# Substitutions in a minibinder against peroxiredoxin

The target was a peroxiredoxin from unclassified Candidatus Aminicenantes.

Target sequence: MAKKMVLALASSGVEKLTVGGIILSGAVAQDMEVKVFLLLGGAYAFRKDVADKIQDPGEAHYNKEELLNGFQRANVPYWLDYYKQAKELGNVTFLLCGTAGKIWISDKPEDFVDLVDEVCGIGEYISSIEEADFHIII

Starting binder sequence: SMEDIEKMTLPELEKRLQEIINIIVDLLMNGGFSEKVKAEVRELLEEARAIKARMEELREEEAAAA

Modelled complex:
């Protein structure tokens, strides 16, 4: 039986989104079943009109140019690419928190990138954690 | 190979599984997003699934014998 991971994206900082993508890639390499929950910061980052434009760090003390230069030097792709590849190659479901979606634009999947599979509430998030072998919020 | 999996011991299977996982991680992080890389990852995932299934069989046999 495949292990189950819940990965919650609570931040829209580019470094957080990148680390989330790396974690998801590791879960795919382990053939896990992963549910990616888009909480407040994740819901913002996955809007169609936002997702290709996120370069700012979430951490206030990070130097933006130093971080982005580091990504380039280490051949780290744009953060969204990890999530696209993971969904194509793994058993990955993206769930938008309806309240978080409404805070930024709507609870309608068409306002978000095509990766988004479902809209959910807190009840489904908590139930998914109860079933999961691993739970990570980033 | 998949055919050799049936002859492997649990320690050998564990080692091969870790090698496969490491290769997949490297491909996902450093291999780019080409169709060739995706196909290679899919093949490795299939082998990993076969290894895990065989490991489960051997563990069940050990539990039944105990």
């Amino acid at each position: 039986m495949a292990k189950k991971m819940v990965l919650a994206l609570a931040s829209s900082g580019v470094e957080k989104l990148t680390v989330g993508g790396i974690i998801l890639s590791g879960a795919v390499a382990q053939d896990m079943e992963v549910k990616v929950f888009l909480l407040l910061g994740g819901a913002y980052a996955f809007r169609k009109d936002v997702a290709d434009k996120i370069q700012d760090p979430g951490e206030a003390h990070y130097n933006k140019e130093e971080l982005l230069n580091g990504f380039q030097r280490a051949n780290v792709p744009y953060w969204l690419d990890y999530y696209k590849q993971a969904k194509e190659l793994g058993n990955v479901t993206f769930l938008l928190c309806g309240t978080a979606g409404k805070i930024w634009i709507s609870d309608k999947p068409e306002d978000f990138v095509d990766l988004v599979d479902e809209v959910c509430g807190i009840g489904e998030y908590i139930s998914s954690i109860e079933e999961a072998d691993f739970h990570i919020i980033i | 190979s998949m055919e050799d999996i049936e002859k492997m011991t649990l320690p050998e299977l564990e080692k091969r599984l870790q090698e496969i996982i490491n290769i997949i991680v490297d491909l996902l992080m450093n291999g780019g997003f080409s169709e060739k890389v995706k196909a290679e990852v899919r093949e490795l995932l299939e082998e990993a699934r076969a290894i895990k299934a065989r490991m489960e069989e051997l563990r069940e046999e050990e539990a039944a014998a105990a």

All structures and effects on binding described here came from computation, and none was measured in an experiment.

## Variant 1: L28I, F33G, K38F, L45I

After L28I, F33G, K38F and L45I, the binder showed a large loss in predicted affinity relative to the parent sequence, here the starting design. In the parent, binder Leu28 lay against target Ser25, Val28 and Gln85, with a backbone hydrogen bond to Gln85. Binder Phe33 covered target Pro77, Asp81 and Gln85, binder Lys38 formed a salt bridge with target Glu88, and binder Leu45 touched target Asp31. The variant could not be placed reliably on the target, and no single substitution could be blamed.

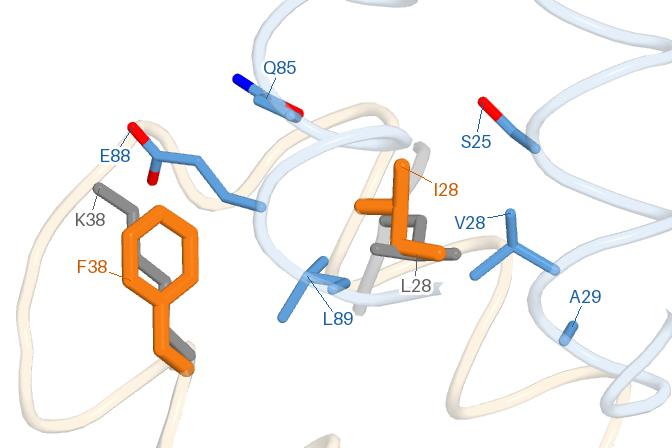
L28I and K38F, with old side chains in gray, new ones in orange, and target Ser25, Val28, Ala29, Gln85, Glu88 and Leu89 in blue. Throughout, dashed lines are the polar contacts of just the one model drawn; some don't hold up in repeat predictions, and the text doesn't count them.

## Variant 2: F33L, E35G, R49Y, K52E

The set F33L, E35G, R49Y and K52E was predicted to underperform the parent sequence by a wide margin. Binder Arg49 had formed a salt bridge with target Asp31, and binder Lys52 had hydrogen-bonded to the backbone of target Gln30. No dependable binding mode emerged. Removing positive charges and adding a carboxylate near target Asp31 may have contributed.

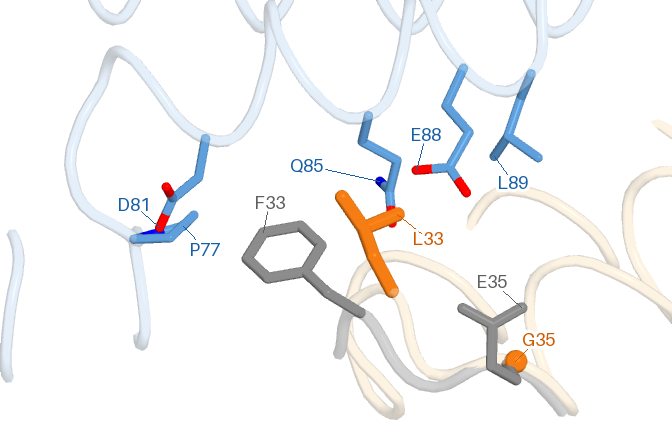
F33L and E35G, overlaid on the parent's pose, with target Pro77, Asp81, Gln85, Glu88 and Leu89.

## Variant 3: F33Y

What F33Y did, basically, was sharply reduce predicted binding. The phenylalanine, in a binder loop, had rested on target Pro77, Asp81 and Gln85, whereas the tyrosine variant had no well-defined placement. The added hydroxyl may have been hard to accommodate at the tip of a rigid ring, but there were no reliable contacts to support that explanation.

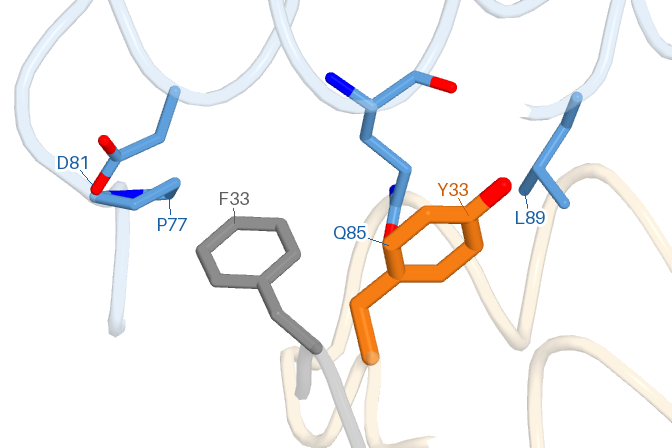
F33Y, overlaid on the parent's pose, with target Pro77, Asp81, Gln85 and Leu89.

## Variant 4: I21V, V25A, E35Q, K52R

Following I21V, V25A, E35Q and K52R, the binder was predicted to bind more tightly, and it became the parent sequence. In helix 3, binder Arg52 kept the lysine's hydrogen bond to the backbone of target Gln30 and added a salt bridge with target Asp31. E35Q removed a negative charge close to target Glu88.

In helix 2, binder Val21 touched target Ala29 as well as Gln30, while binder Ala25, like the valine before it, only grazed target Ala29. Binder Met29 lost its contact with target Tyr82. Better charge matching plausibly helped, although no substitution was tested alone.

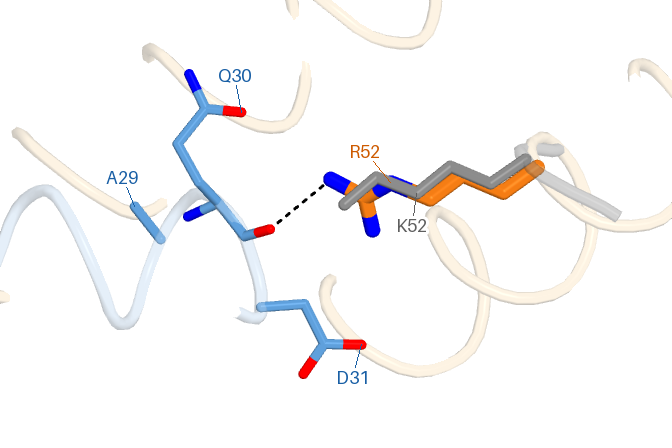
K52R with target Ala29, Gln30 and Asp31.

## Variant 5: V21L, F33Y, L45V, R49E

V21L, F33Y, L45V and R49E together were a large predicted setback. The model gave no trustworthy complex. F33Y had already been damaging alone, and R49E turned the salt-bridge partner of target Asp31 into a like charge, which probably added repulsion.

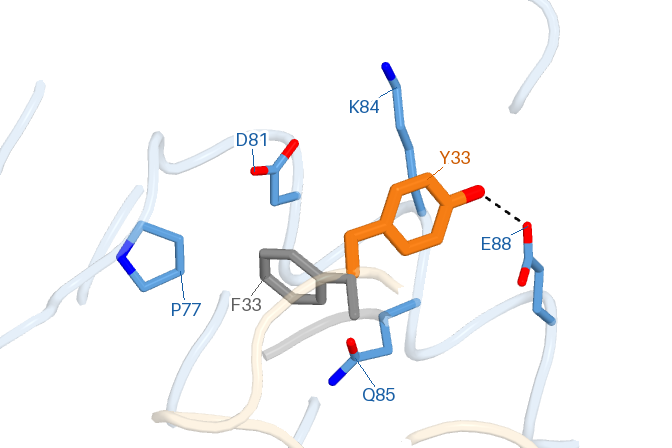
F33Y with target Pro77, Asp81, Lys84, Gln85 and Glu88.

## Variant 6: I23E

For predicted binding to the target, I23E was about neutral, and it was not carried forward. Binder position 23 lay in helix 2 but made no persistent target contact as isoleucine or glutamate, which probably explained its tolerance of a new charge.

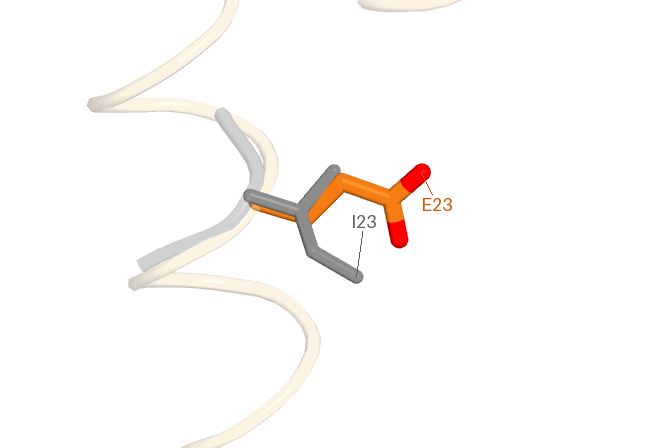
I23E, with no target residue close enough to be drawn.

## Variant 7: E6Q

After E6Q, the binder showed approximate parity in computed affinity with the parent sequence, which was retained. Neither glutamate nor glutamine at this helix 1 position engaged the target steadily, so the charge appeared to matter little.

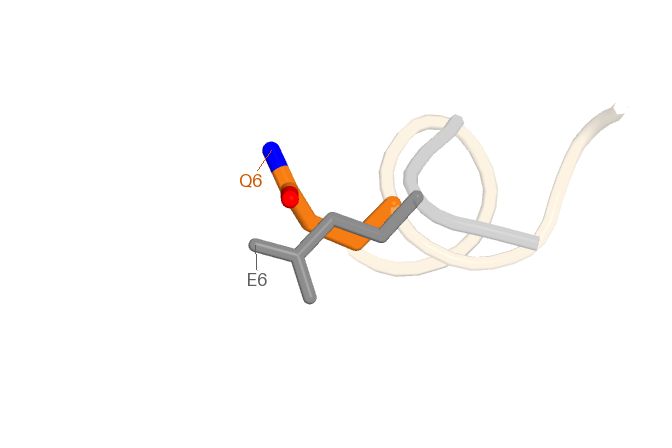
E6Q, with no target residue near enough to show.

## Variant 8: F33K

F33K roughly matched the parent sequence in predicted binding and was not adopted. The ring's packing against target Pro77, Asp81 and Gln85 gave way to a salt bridge between binder Lys33 and target Asp81. The charge pair apparently made up for the lost packing, so an aromatic ring was not essential here.

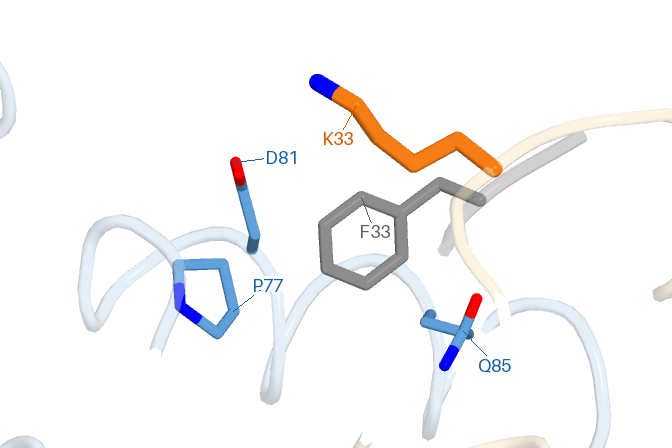
F33K with target Pro77, Asp81 and Gln85.

## Variant 9: R42F

The effect of R42F was a steep reduction in modelled binding. In helix 3, binder Arg42 had paired with target Glu88 while leaning on target Leu89. Phenylalanine kept the leucine contact but could not form the salt bridge, and the bridge from binder Arg52 to target Asp31 also disappeared. This suggested that nonpolar contact alone was insufficient at binder position 42.

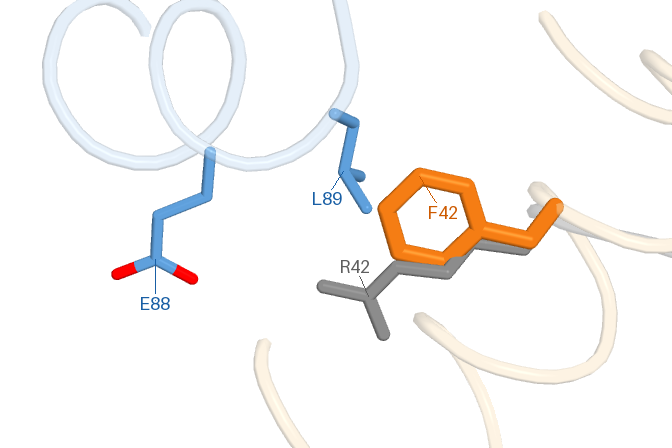
R42F with target Glu88 and Leu89.

## Variant 10: F33H, R49K

Following F33H and R49K, the binder was expected to bind far less tightly than the parent sequence. Binder His33 still met target Asp81 and Gln85 but no longer Pro77. Binder Lys49 only brushed target Asp31, without the arginine's salt bridge, and binder Leu45 also lost contact with that aspartate. Arginine's longer reach and broad guanidinium group may have mattered beyond its charge, though the two substitutions were not separated.

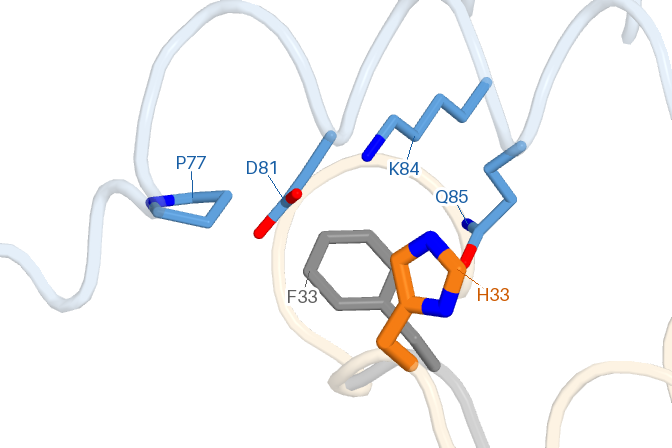
F33H with target Pro77, Asp81, Lys84 and Gln85.

## Variant 11: I24G, L28E, R42M, R49F

I24G, L28E, R42M and R49F amounted to a major setback in the prediction. The binder's position on the target became uncertain. Glycine removed the side chain that had rested on target Ala29 and may have weakened helix 2, while L28E put a charge where leucine had met target Val28. Neither methionine nor phenylalanine could replace the arginines' salt bridges to target Glu88 and Asp31.

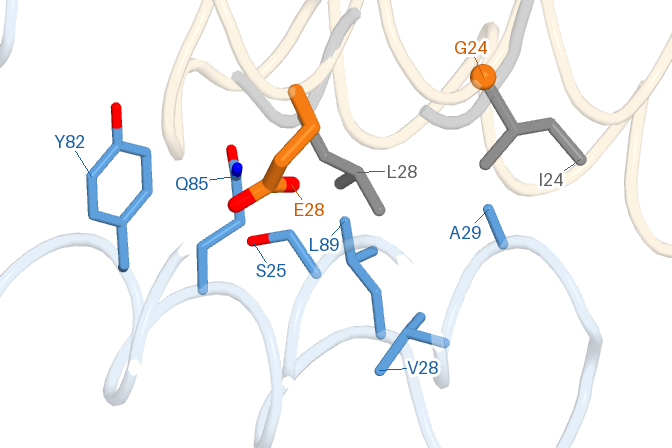
L28E and I24G, overlaid on the parent's pose, with target Ser25, Val28, Ala29, Tyr82, Gln85 and Leu89.

## Variant 12: I24F, M29V, R42W, L45V

For computed binding, the combination of I24F, M29V, R42W and L45V was strongly detrimental. The binder shifted on the target. Its Phe24 reached beyond target Ala29 to Ser25, Val28 and Leu89, while its Val29 lost the methionine's contact with target Ile22. Binder Trp42 lay on target Asp81 and Gln85, with no bridge to Glu88, and binder position 45 moved from target Asp31 to Gln85, Glu88 and Leu89.

Binder Leu28 also lost its contact with target Val28 and its hydrogen bond to target Gln85, and binder Phe33 left target Asp81. The new packing apparently did not repay what it displaced.

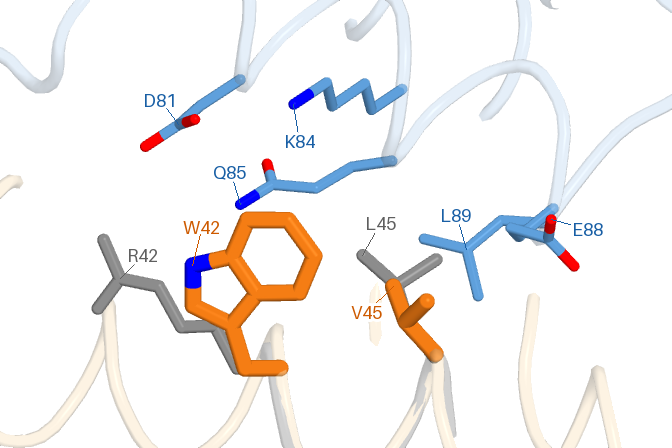
L45V and R42W, with the old binder overlaid on the new pose, beside target Asp81, Lys84, Gln85, Glu88 and Leu89.

## Variant 13: I24K, V41S

After I24K and V41S, the binder showed a large drop in predicted affinity relative to the parent sequence. Binder Ile24 and Val41 had made nonpolar contacts with target Ala29 and Leu89, respectively. No reliable arrangement was found for the variant, perhaps because charged and polar side chains were poor partners for these hydrocarbon surfaces.

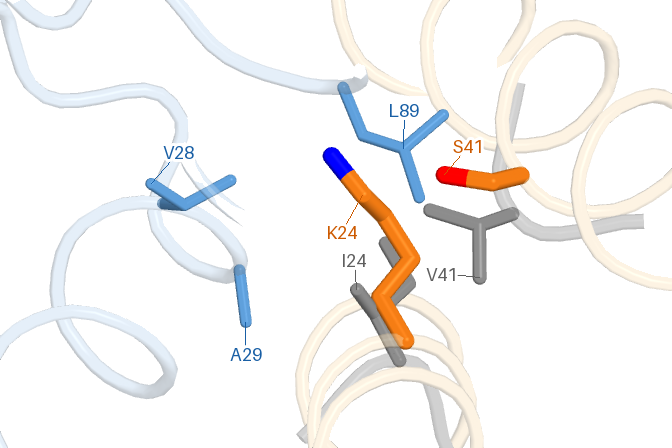
I24K and V41S with target Val28, Ala29 and Leu89.

## Variant 14: F33R, Q35K, L45K, R52N

The set F33R, Q35K, L45K and R52N fell far short of the parent sequence in modelled binding. Binder Arg33 left the phenylalanine's site to touch target Lys84 and pair with target Glu88, while binder Arg42 lost its own bridge to that glutamate. Binder Lys45 bridged to target Asp31 and hydrogen-bonded to the backbone of target Val28, while binder Arg49 stopped packing against the aspartate.

Binder Leu28 gained contact with target Ala29, but binder Lys35 and Asn52 had no lasting target partners. The new positive side chains may have competed for acidic residues that were already paired.

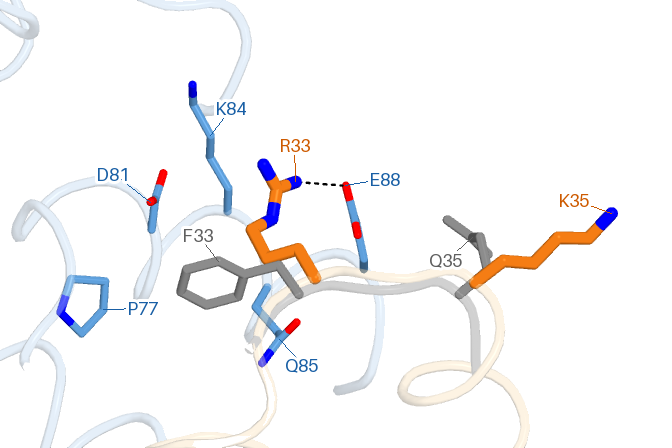
F33R and Q35K with target Pro77, Asp81, Lys84, Gln85 and Glu88.

## Variant 15: K38P, L45F

What K38P and L45F did was greatly weaken predicted binding. Binder Pro38 lost the lysine's packing against target Glu88 and Leu89 along with its salt bridge, and proline may also have distorted helix 3. Binder Phe45 lay on target Val28, Ala29 and Leu89 instead of Asp31.

Binder Val37 picked up target Glu88 and Leu89, and binder Phe33 gained a backbone hydrogen bond to target Gln85. However, binder Leu28 lost its hold on target Val28 and Gln85. As in variant 12, added bulk coincided with disruption at that leucine.

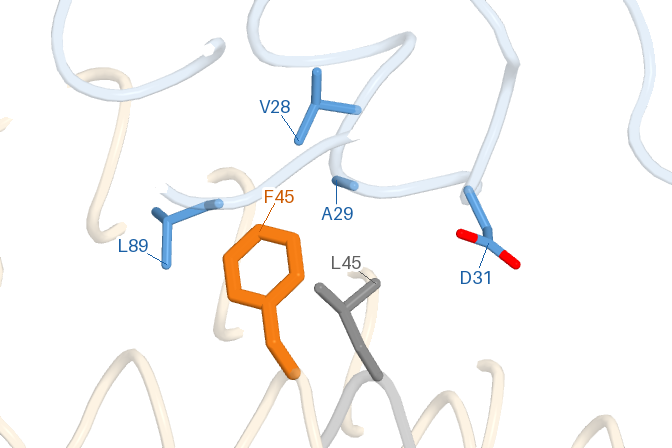
L45F with target Val28, Ala29, Asp31 and Leu89.

## Variant 16: M29L

Following M29L, the binder was predicted to bind the target more tightly, and this variant became the parent sequence. In helix 2, binder Met29 had touched only target Ile22, whereas leucine met target Ile22, Ser25 and Tyr82. Its branched, less flexible side chain probably fitted this patch better. The shorter valine had made no steady contact in variant 12, albeit in a shifted pose. The gain came despite loss of the salt bridge between binder Arg52 and target Asp31.

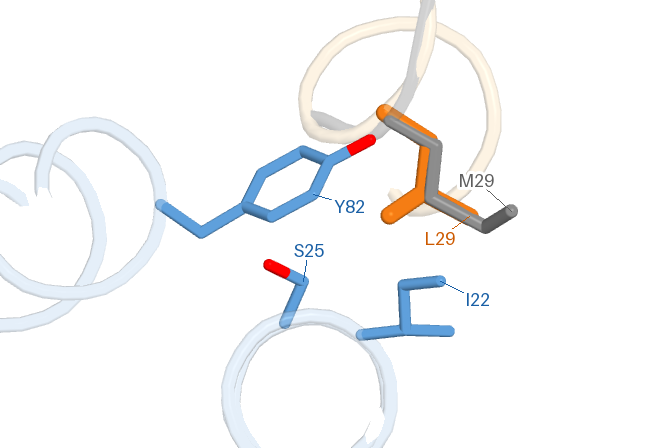
M29L with target Ile22, Ser25 and Tyr82.

## Variant 17: L17E, A48L

L17E and A48L were a predicted improvement, and both were carried forward. Binder position 17, in helix 2, had no stable target contact before or after. In helix 3, binder Leu48 came lightly against target Ala29, Gln30 and Asp31, where alanine had made no steady contact, and binder Arg52 gained a further hydrogen bond to target Gln30. The leucine may have helped seat that arginine, but a contribution from L17E could not be excluded.

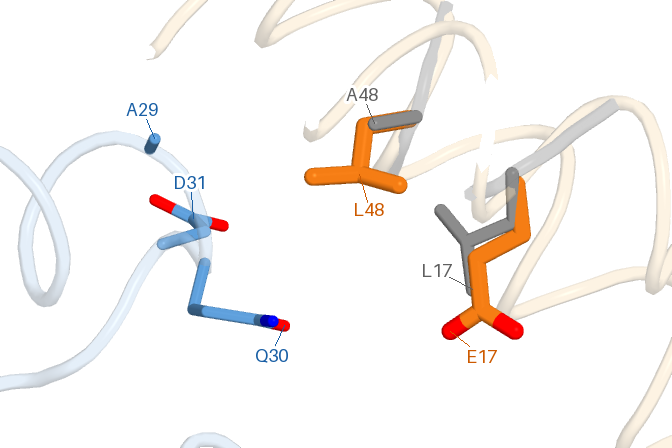
A48L and L17E with target Ala29, Gln30 and Asp31.

## Final design

Variant 17 was the best design overall, carrying L17E, I21V, V25A, M29L, E35Q, A48L and K52R. It was predicted to bind far better than the starting design, and its interface was modelled with confidence.

Final binder sequence: SMEDIEKMTLPELEKREQEIVNIIADLLLNGGFSQKVKAEVRELLEELRAIRARMEELREEEAAAA

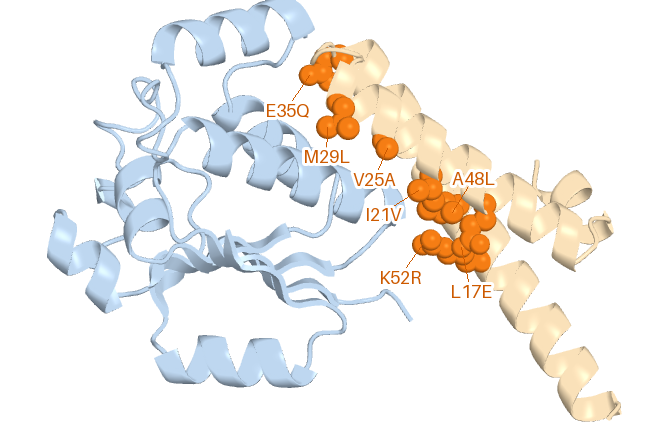
The whole final complex, with the target in pale blue, the binder in pale orange and side chains that differ from the start as orange spheres.

## What the predictions favored

The predictions favored an aliphatic center on the binder. Its Val21 and Ile24 covered target Ala29, its Leu28 met target Ser25, Val28 and Gln85, and its Val41 rested on target Leu89. At binder position 29, leucine was preferred to methionine against target Ile22, Ser25 and Tyr82. Loop position 33 accepted phenylalanine for packing or lysine for pairing with target Asp81.

Around that center, the predictions favored positive side chains: binder Lys38 and Arg42 for target Glu88, binder Arg49 alongside Leu45 for target Asp31, and binder Arg52 for hydrogen bonds to target Gln30.

The clearest substitutions to avoid were F33Y and R42F, each strongly disfavored alone. Combined variants argued less directly against polar residues in the center, replacement of binder Arg49, proline in helix 3, aromatic bulk at binder positions 24 and 45, and extra positive charges competing with existing salt bridges.